# Fitting an antibody Fv to the charged helices of ribosome hibernation promoting factor

The chemical problem at this site is its mixture of charges. The target, ribosome hibernation promoting factor from Planctomycetota, presents a largely helical face where glutamates and aspartate sit close to arginines and lysines, with tyrosines and alanines among them. Burying a charge costs hydration energy, and a side chain that attracts one residue may repel its neighbor.

Target sequence: MEVTVSGKHIEVTEAIREYASEKAKRAARYFNGVTSMDVIIDKTDSHTYGCELIAHINGHDNFVATGAHDDLYACIDETSSKIERQIHDHKEKIKNHKHH

Starting Fv: VH: EVQLVESGGGLVQPGGSLRLSCSASGFTFSENMMHWVRQVPGKGLVWISFTLAGGSYSAYADSVRGRFIISRDNAKNTLYLEMNNLRGEDTAVYYCARDEDGPFDWGQGTLVTVSS VL: DIQLTQSPDSLAVSLGERATINCKSSQSLDGGSDGLSKLNWYQQRPGQPPRLLIHWASKRASGVPDRFSGSGFGTDFTLTITSLQAEDVAIYYCQQILFSPATFGQGTKLEIK

Predicted starting complex, target first:
């Protein structure tokens, strides 16, 4: 699975890239249907970071999660957990339809 | 079998330094996030540091920030903790831990005693 | 940092009886959604490193007996041990892994009454 990390109003350092990539990979770990993940980091003002994760699913609409936090790494943590939940719920929905 | 073996603990005076090592085997070390966790004898577990698989990002508990340096050598499958300006409050068993997507695999620990 | 507060700090339970240990988080561990709480439970026997019992609040780790179970979501979590055995004498810790740094509860000491 490919992970792309980009920034708005913030430089994406190697530390940010590696951390965001780790969290994105963990979020998609349990579902092989995720083909790629985009992580978009933003500093929206002097005290607030924004994070958007976009999961690309082969043959399905993308999943999108957003978050805001005064700490960048916490922002990534919270947003990755949100996208992980969407991926998990999608996997469970597929599994349930196969058993009806 | 996952194995983590800590070494380098011992007795050191306040203000002194120690370097801990953790040898890893039974998994692909270079693909795993690694942690140090300490435990004061008779007390609870306290997380102190992690480093990502590539080593480009490391984080520290406030209690050790600026005094402890985590590092890794992926060619030698070894995790390190350089401990400087040691204090009595740093006396603990130090555990090396592999982060297995949240749950930890633990070493046996190495004791560091900081005493006059 | 997220604080985890366990209760009780210690308990004594007769063999074969039920033990209940609670963990309360200063923030929700669900990552903004129900059903995937980032909360682990560990057992630490005297002189040993911690052993994983439960992950994601309720998922039993491989090789852990059925008498161990976890439940809860959001900020309130419970570890339950039924049919307590002598080998269950240990300190039990909860751990959150939602936000870095990962943090632990203060521990609950379980003894045989």
């Amino acid at each position: 699975m490919e992970v792309t990390v980009s920034g708005k109003h913030i430089e994406v350092t190697e530390a940010i890239r590696e951390y965001a990539s780790e969290k994105a990979k963990r979020a998609a770990r349990y579902f092989n249907g995720v083909t790629s993940m985009d992580v978009i980091i933003d500093k929206t003002d002097s005290h607030t970071y924004g994070c958007e994760l976009i999961a690309h699913i082969n043959g399905h609409d993308n999943f999108v999660a957003t978050g805001a936090h005064d700490d960048l790494y916490a922002c990534i943590d919270e947003t990755s957990s949100k996208i992980e939940r969407q991926i998990h719920d999608h996997k469970e929905k597929i599994k349930n339809h196969k058993h009806h | 079998e996952v194995q983590l073996v800590e070494s380098g603990g011992g007795l050191v005076q306040p203000g002194g330094s120690l370097r801990l090592s953790c040898s890893a085997s039974g998994f692909t070390f270079s693909e795993n996030m690694m942690h140090w966790v300490r435990q004061v004898p008779g007390k609870g577990l306290v997380w102190i540091s992690f480093t990502l698989a590539g080593g480009s990002y490391s984080a520290y508990a406030d209690s050790v920030r600026g005094r402890f340096i985590i590092s890794r050598d992926n060619a030698k499958n070894t995790l390190y903790l350089e401990m400087n300006n040691l204090r009595g409050e740093d006396t603990a068993v130090y555990y090396c831990a592999r982060d297995e997507d949240g749950p930890f695999d633990w070493g046996q620990g190495t004791l560091v005693t900081v005493s006059s | 940092d997220i604080q985890l507060t366990q209760s009780p700090d210690s308990l004594a339970v007769s063999l074969g009886e039920r033990a209940t240990i609670n963990c309360k988080s200063s923030q929700s561990l669900d990552g903004g959604s129900d059903g995937l709480s980032k909360l682990n439970w560990y057992q630490q026997r005297p002189g040993q490193p911690p052993r994983l019992l439960i992950h994601w609040a309720s998922k039993r780790a491989s090789g852990v007996p059925d008498r161990f179970s976890g439940s809860g979501f959001g900020t309130d979590f419970t570890l339950t041990i039924t049919s307590l055995q002598a080998e269950d004498v240990a300190i039990y810790y909860c751990q959150q892994i939602l936000f870095s740094p990962a943090t632990f509860g203060q521990g609950t000491k379980l003894e045989i009454k």

Numbering is sequential along each chain rather than following an antibody scheme. Binder residues are marked heavy-chain or light-chain, and unmarked residues belong to the target. All structures and outcomes here are computed predictions, untested by experiment.

## Round 1: heavy-chain G54D and G55A, light-chain G35P

Following these edits, predicted binding is greatly reduced, and the starting design remains the current lead. The backbone of heavy-chain Gly54 in CDR-H2 hydrogen bonds to Glu18, which heavy-chain Gly55 grazes, while light-chain Gly35 brushes Arg85. The variant cannot be placed reliably, so its contacts are unknown. An aspartate near Glu18 may be repelled, and replacing glycines may restrict the loops.

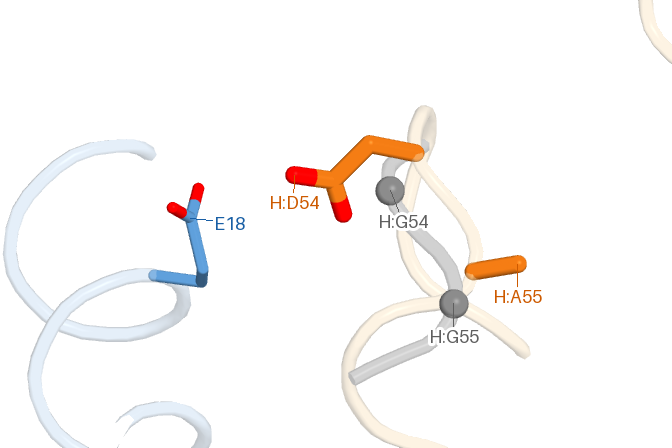
Heavy-chain G54D and G55A beside Glu18, with old side chains in gray, new ones in orange and target residues in blue. In every panel, a dashed line is a polar contact in that particular model; only those that persist from model to model count as bonds in the text.

## Round 2: heavy-chain S56N, Y57F and D99Y

Our model estimates that this combination sharply diminishes binding. In the current lead, heavy-chain Ser56 hydrogen bonds to Glu18 and the Glu14 backbone, heavy-chain Tyr57 rests against Ala15, Tyr19 and Tyr73, and heavy-chain Asp99 in CDR-H3 forms a salt bridge with Arg26. Tyrosine cannot keep that charge pair, but without a dependable structure the blame cannot be assigned.

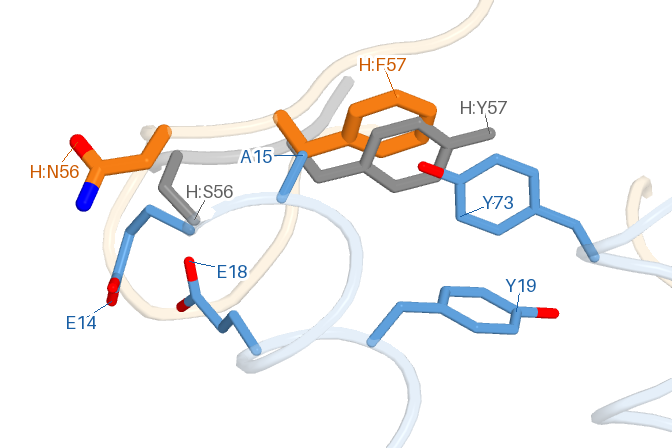
Heavy-chain Y57F and S56N laid onto the earlier pose, near Glu14, Ala15, Glu18, Tyr19 and Tyr73.

## Round 3: light-chain K38Y

Of the current lead and the K38Y variant, the better predicted binder is the current lead, by far. Light-chain Lys38 in CDR-L1 forms a salt bridge with Glu84, whereas the tyrosine variant finds no trustworthy placement. This edit stands alone, so the position matters, probably because the charge is needed or the ring does not fit.

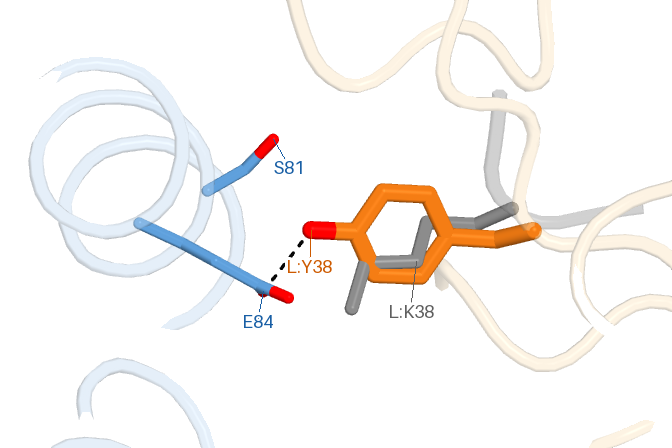
Light-chain K38Y with Ser81 and Glu84.

## Round 4: light-chain L36I

Following L36I, predicted binding is enhanced, and the variant becomes the current lead. The leucine in CDR-L1 lies against His88. Isoleucine instead contacts Glu84 and Arg85, and its backbone hydrogen bonds to Ser81. Branching closer to the backbone may seat the loop better along this helix.

The effects spread: heavy-chain Met33 and Ala53 gain backbone hydrogen bonds to Glu22, while heavy-chain Tyr57 leaves Tyr19 and heavy-chain Asp101 loses its salt bridge with Arg29.

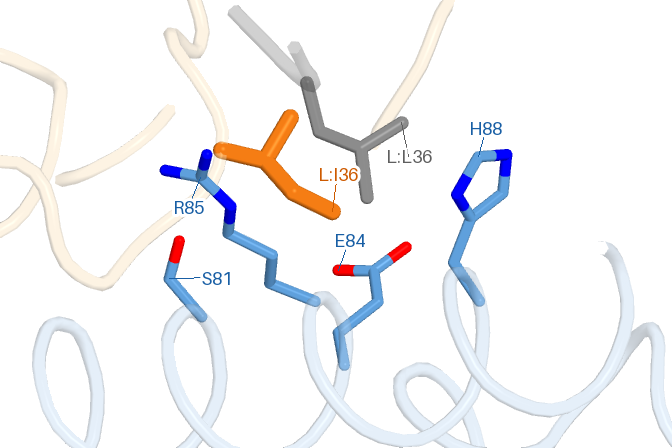
Light-chain L36I with Ser81, Glu84, Arg85 and His88.

## Round 5: light-chain D34E and K59Q

Our model estimates that this pair boosts binding, and both edits are carried forward. Light-chain Asp34 in CDR-L1 touches Lys82; glutamate, one methylene longer, keeps that contact and adds a salt bridge. Light-chain Lys59 in CDR-L2 only skims His88, and glutamine has no lasting contact. The added reach at light-chain position 34 is the likelier cause, although it is not isolated. Heavy-chain Glu100 meanwhile loses a salt bridge with Arg29.

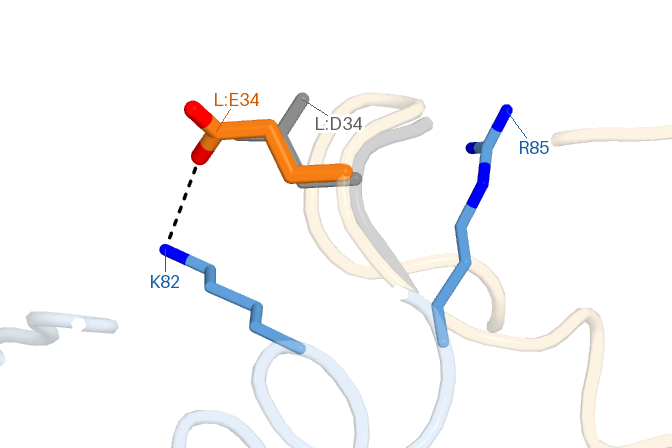
Light-chain D34E with Lys82 and Arg85.

## Round 6: heavy-chain S56G, light-chain G35S and S100D

Between the current lead and this variant, the prediction strongly favors the current lead. Heavy-chain Gly56 keeps the backbone hydrogen bond to Glu18 but lacks serine's side-chain bond. Light-chain Asp100 in CDR-L3 retains serine's bonds and gains a salt bridge with Lys23, yet puts negative charge beside Asp77. Light-chain Ser35 remains peripheral, while neighboring Glu34 of that chain loses Lys82. These costs plausibly outweigh the new charge pair.

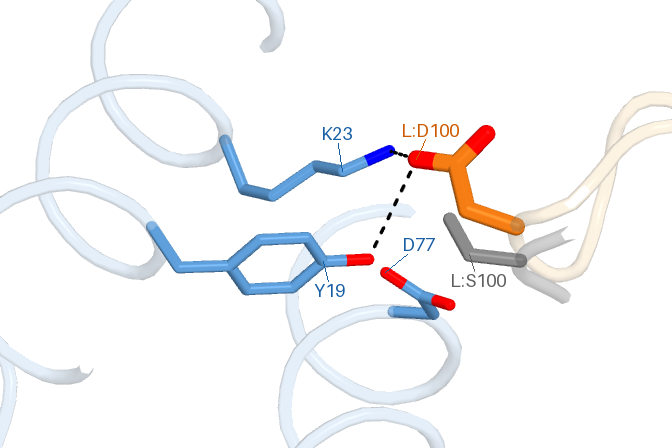
Light-chain S100D with Tyr19, Lys23 and Asp77.

## Round 7: heavy-chain M33W and A53S, light-chain F99L

Following these edits, predicted binding is essentially unaltered, and none is kept. Heavy-chain Met33 in CDR-H1 hardly reaches the target, whereas tryptophan covers Tyr19, Glu22, Lys23 and Arg26 and hydrogen bonds to Glu22. Heavy-chain Ser53 also bonds to Glu22. Light-chain Leu99 keeps phenylalanine's contacts with Ala74 and Glu78 and adds Asp77. The contacts do not explain the lack of gain.

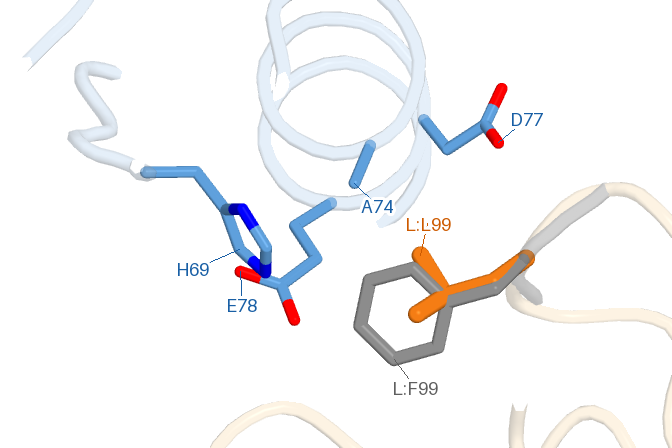
Light-chain F99L with His69, Ala74, Asp77 and Glu78.

## Round 8: heavy-chain F50Y, light-chain S33H and F99W

Our model estimates that these edits greatly diminish binding. Heavy-chain position 50 grazes Tyr19 with either ring. Light-chain S33H trades a backbone hydrogen bond to Arg85 for contact with His88, and light-chain F99W abandons Ala74 and Glu78, merely brushing Ser81. The Fv shifts, bringing light-chain Lys38 near the similarly charged Arg29. The larger side chains may not fit the original arrangement.

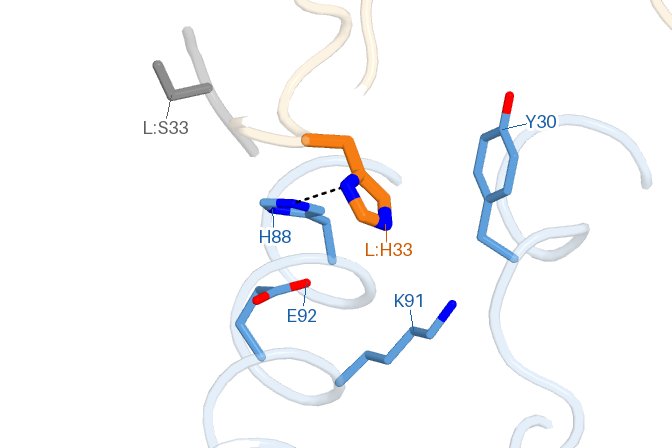
Light-chain S33H, with the old binder laid onto the new pose, near Tyr30, His88, Lys91 and Glu92.

## Round 9: heavy-chain D99Q

Of the current lead and the D99Q variant, the current lead is expected to bind better. Glutamine still lies against Arg26 and hydrogen bonds to it through the backbone, but aspartate's salt bridge is gone. Heavy-chain Glu100 picks up a salt bridge with Arg29, apparently not enough to compensate. This suggests that the charge facing Arg26 matters.

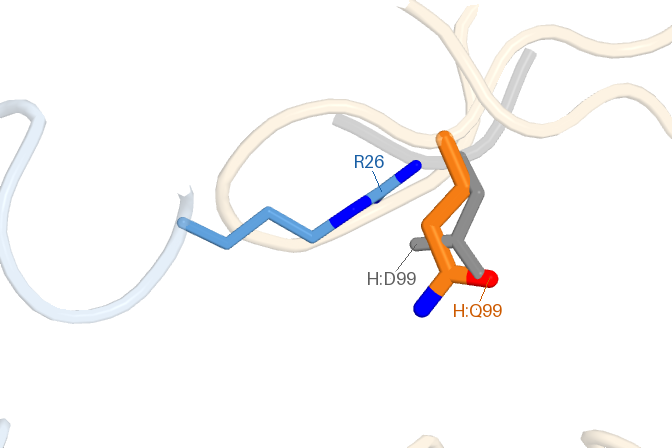
Heavy-chain D99Q with Arg26.

## Round 10: heavy-chain S56N, light-chain G31D

Following this pair, modelled binding falls steeply. Heavy-chain Asn56 keeps a side-chain hydrogen bond to Glu18 but loses the backbone one. Light-chain Asp31 bonds to Ser81, where glycine only skims Glu78 and Lys82. Further along CDR-L1, light-chain Ser33 loses its bond to Arg85 and light-chain Glu34 loses Lys82, so the new contact may come at the loop's expense.

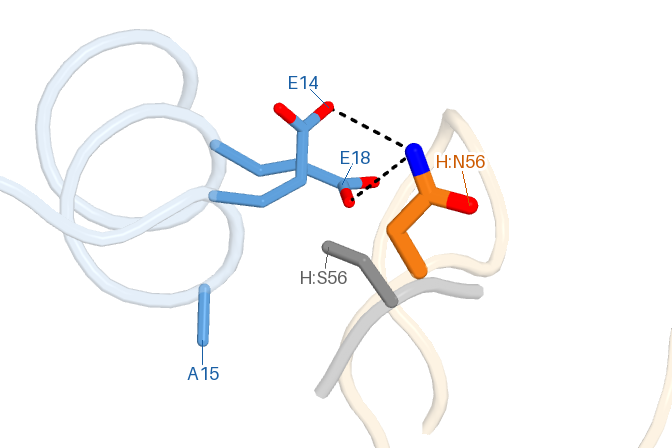
Heavy-chain S56N with Glu14, Ala15 and Glu18.

## Round 11: light-chain D30E, G31N and I36G

Our model estimates that these CDR-L1 edits severely weaken binding. Light-chain position 30 has no persistent contact either way. Light-chain Asn31 settles against Glu78, Ser81 and Lys82, but light-chain Gly36 gives up isoleucine's packing and the bond to Ser81. Again the light-chain Ser33 hydrogen bond and Glu34 salt bridge disappear, suggesting that the loop sits differently.

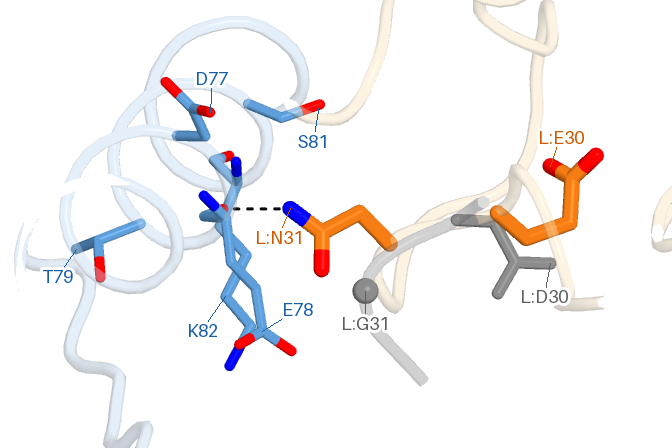
Light-chain G31N and D30E with Asp77, Glu78, Thr79, Ser81 and Lys82.

## Round 12: heavy-chain L52H, light-chain F99R

Compared with this variant, the current lead is much the better predicted binder. Heavy-chain Leu52 covers Glu18 and Tyr19, and light-chain Phe99 covers Ala74 and Glu78. Arginine might seem suited to the acidic surroundings, but both edits replace nonpolar packing surfaces with polar groups. That is only a possible explanation, since the variant's placement is uncertain.

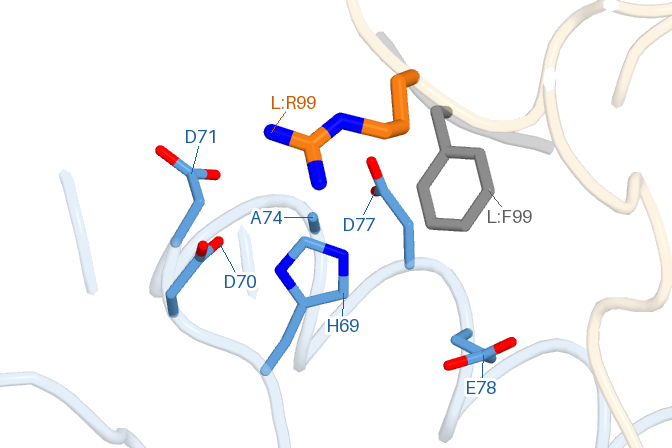
Light-chain F99R laid onto the earlier pose, near Asp70, Asp71, Ala74, Asp77 and Glu78.

## Round 13: heavy-chain M33W and Y57W, light-chain Q59K

Following these edits, predicted binding is enhanced, and all three enter the current lead. Heavy-chain Trp33 again spans Tyr19, Glu22, Lys23 and Arg26, with a hydrogen bond to Glu22. Heavy-chain Trp57 keeps tyrosine's contacts with Ala15 and Tyr73, adds Tyr19 and hydrogen bonds to the Ala15 backbone. Light-chain Lys59, the starting residue, makes no steady contact.

Indole offers a broad face and a hydrogen bond donor, which suits a surface mixing rings with long charged side chains. Since the combination containing M33W in round 7 gives no gain, Y57W may be the difference, but the accompanying edits prevent a clean comparison.

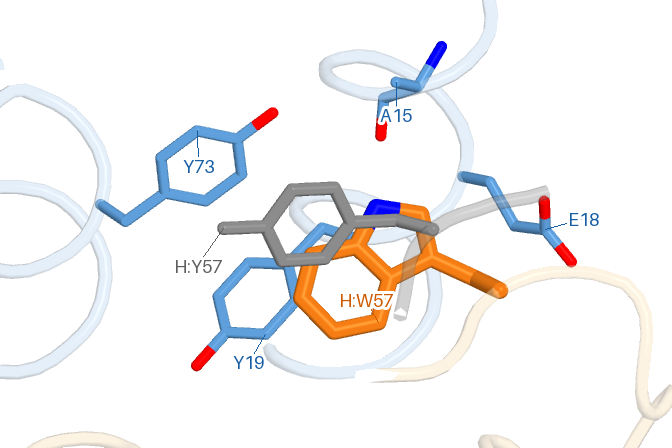
Heavy-chain Y57W with Ala15, Glu18, Tyr19 and Tyr73.

## Round 14: heavy-chain W33L, light-chain I36L

Our model estimates that this pair greatly diminishes binding. Heavy-chain Leu33 reaches only Glu22, without tryptophan's hydrogen bond. Light-chain Leu36 retains Arg85 but loses Glu84 and Ser81. Round 4 already favors isoleucine there, so the loss cannot be assigned to removing tryptophan alone.

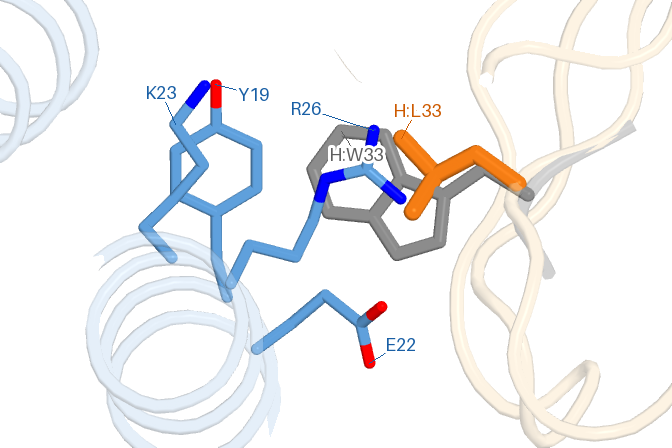
Heavy-chain W33L with Tyr19, Glu22, Lys23 and Arg26.

## Round 15: light-chain L98R

Of the current lead and the L98R variant, the current lead is predicted to bind far better. Light-chain Leu98 in CDR-L3 makes only glancing contacts. Arginine adds a salt bridge with Glu84, contact with Ser81 and a backbone hydrogen bond to Lys23. However, the Fv moves, breaking hydrogen bonds from heavy-chain Trp33 to Glu22 and from the heavy-chain Asp99 backbone to Arg26. The local gain seems to cost the wider fit.

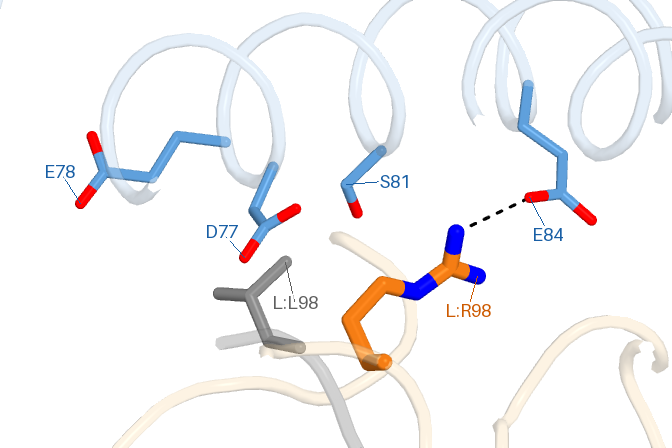
Light-chain L98R with Asp77, Glu78, Ser81 and Glu84.

## Round 16: light-chain S100Y

Following S100Y, predicted binding is about the same, and serine stays. Tyrosine preserves the backbone hydrogen bond to Asp77 and exchanges serine's bond to Tyr19 for one to Arg26, apparently an even trade. Bulk therefore seems tolerable here.

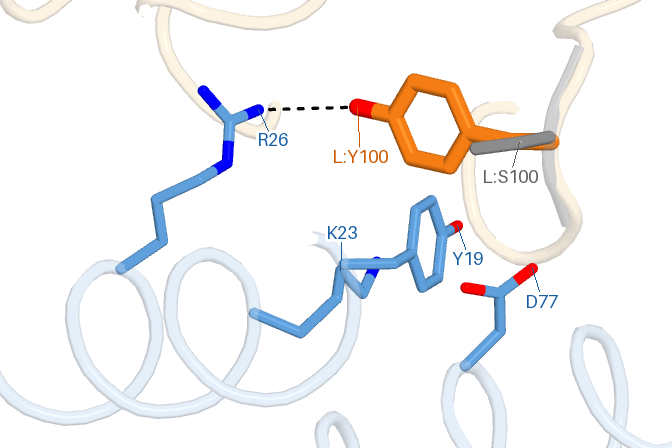
Light-chain S100Y with Tyr19, Lys23, Arg26 and Asp77.

## The resulting design

The best design is that of round 13, predicted to bind far better than the start. It carries heavy-chain M33W and Y57W with light-chain D34E and L36I.

Final Fv: VH: EVQLVESGGGLVQPGGSLRLSCSASGFTFSENWMHWVRQVPGKGLVWISFTLAGGSWSAYADSVRGRFIISRDNAKNTLYLEMNNLRGEDTAVYYCARDEDGPFDWGQGTLVTVSS VL: DIQLTQSPDSLAVSLGERATINCKSSQSLDGGSEGISKLNWYQQRPGQPPRLLIHWASKRASGVPDRFSGSGFGTDFTLTITSLQAEDVAIYYCQQILFSPATFGQGTKLEIK

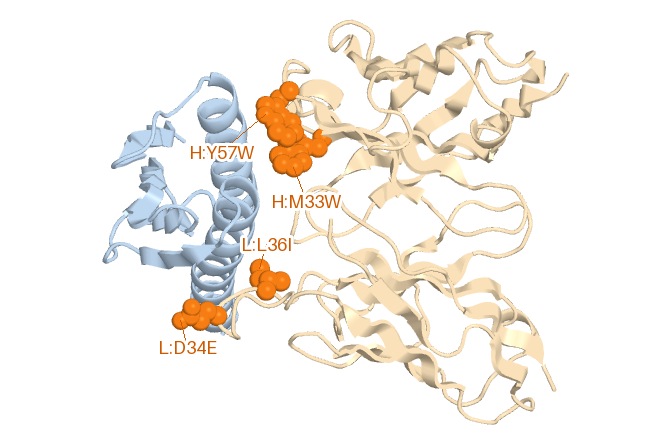
The final complex, with the target in pale blue, the binder in pale orange and side chains that differ from the start as orange spheres.

## What this target wants from a binder

Along the helix from Ala15 to Arg26, the predictions favor broad aromatic side chains that can also hydrogen bond, namely the heavy-chain Trp33 and Trp57 combination, plus a negative charge at heavy-chain position 99 facing Arg26. They also support keeping nonpolar Leu52 and small, polar Ser56 of the heavy chain, though these are only edited in combinations.

Along the helix from Ala74 to Arg85, they favor light-chain Ile36 for packing, light-chain Glu34 to reach Lys82 and light-chain Lys38 to pair with Glu84. Light-chain position 99 appears to suit a medium-sized hydrophobic residue such as phenylalanine or leucine, while light-chain position 100 accepts serine or tyrosine.

The predictions disfavor removing the charges that pair with Arg26 and Glu84, and combinations that replace CDR-H2 or CDR-L1 glycines or put an acid beside a target acid. A new salt bridge or hydrogen bond is not expected to help if it pulls CDR-L1 away from Lys82 and Arg85 or shifts the whole Fv.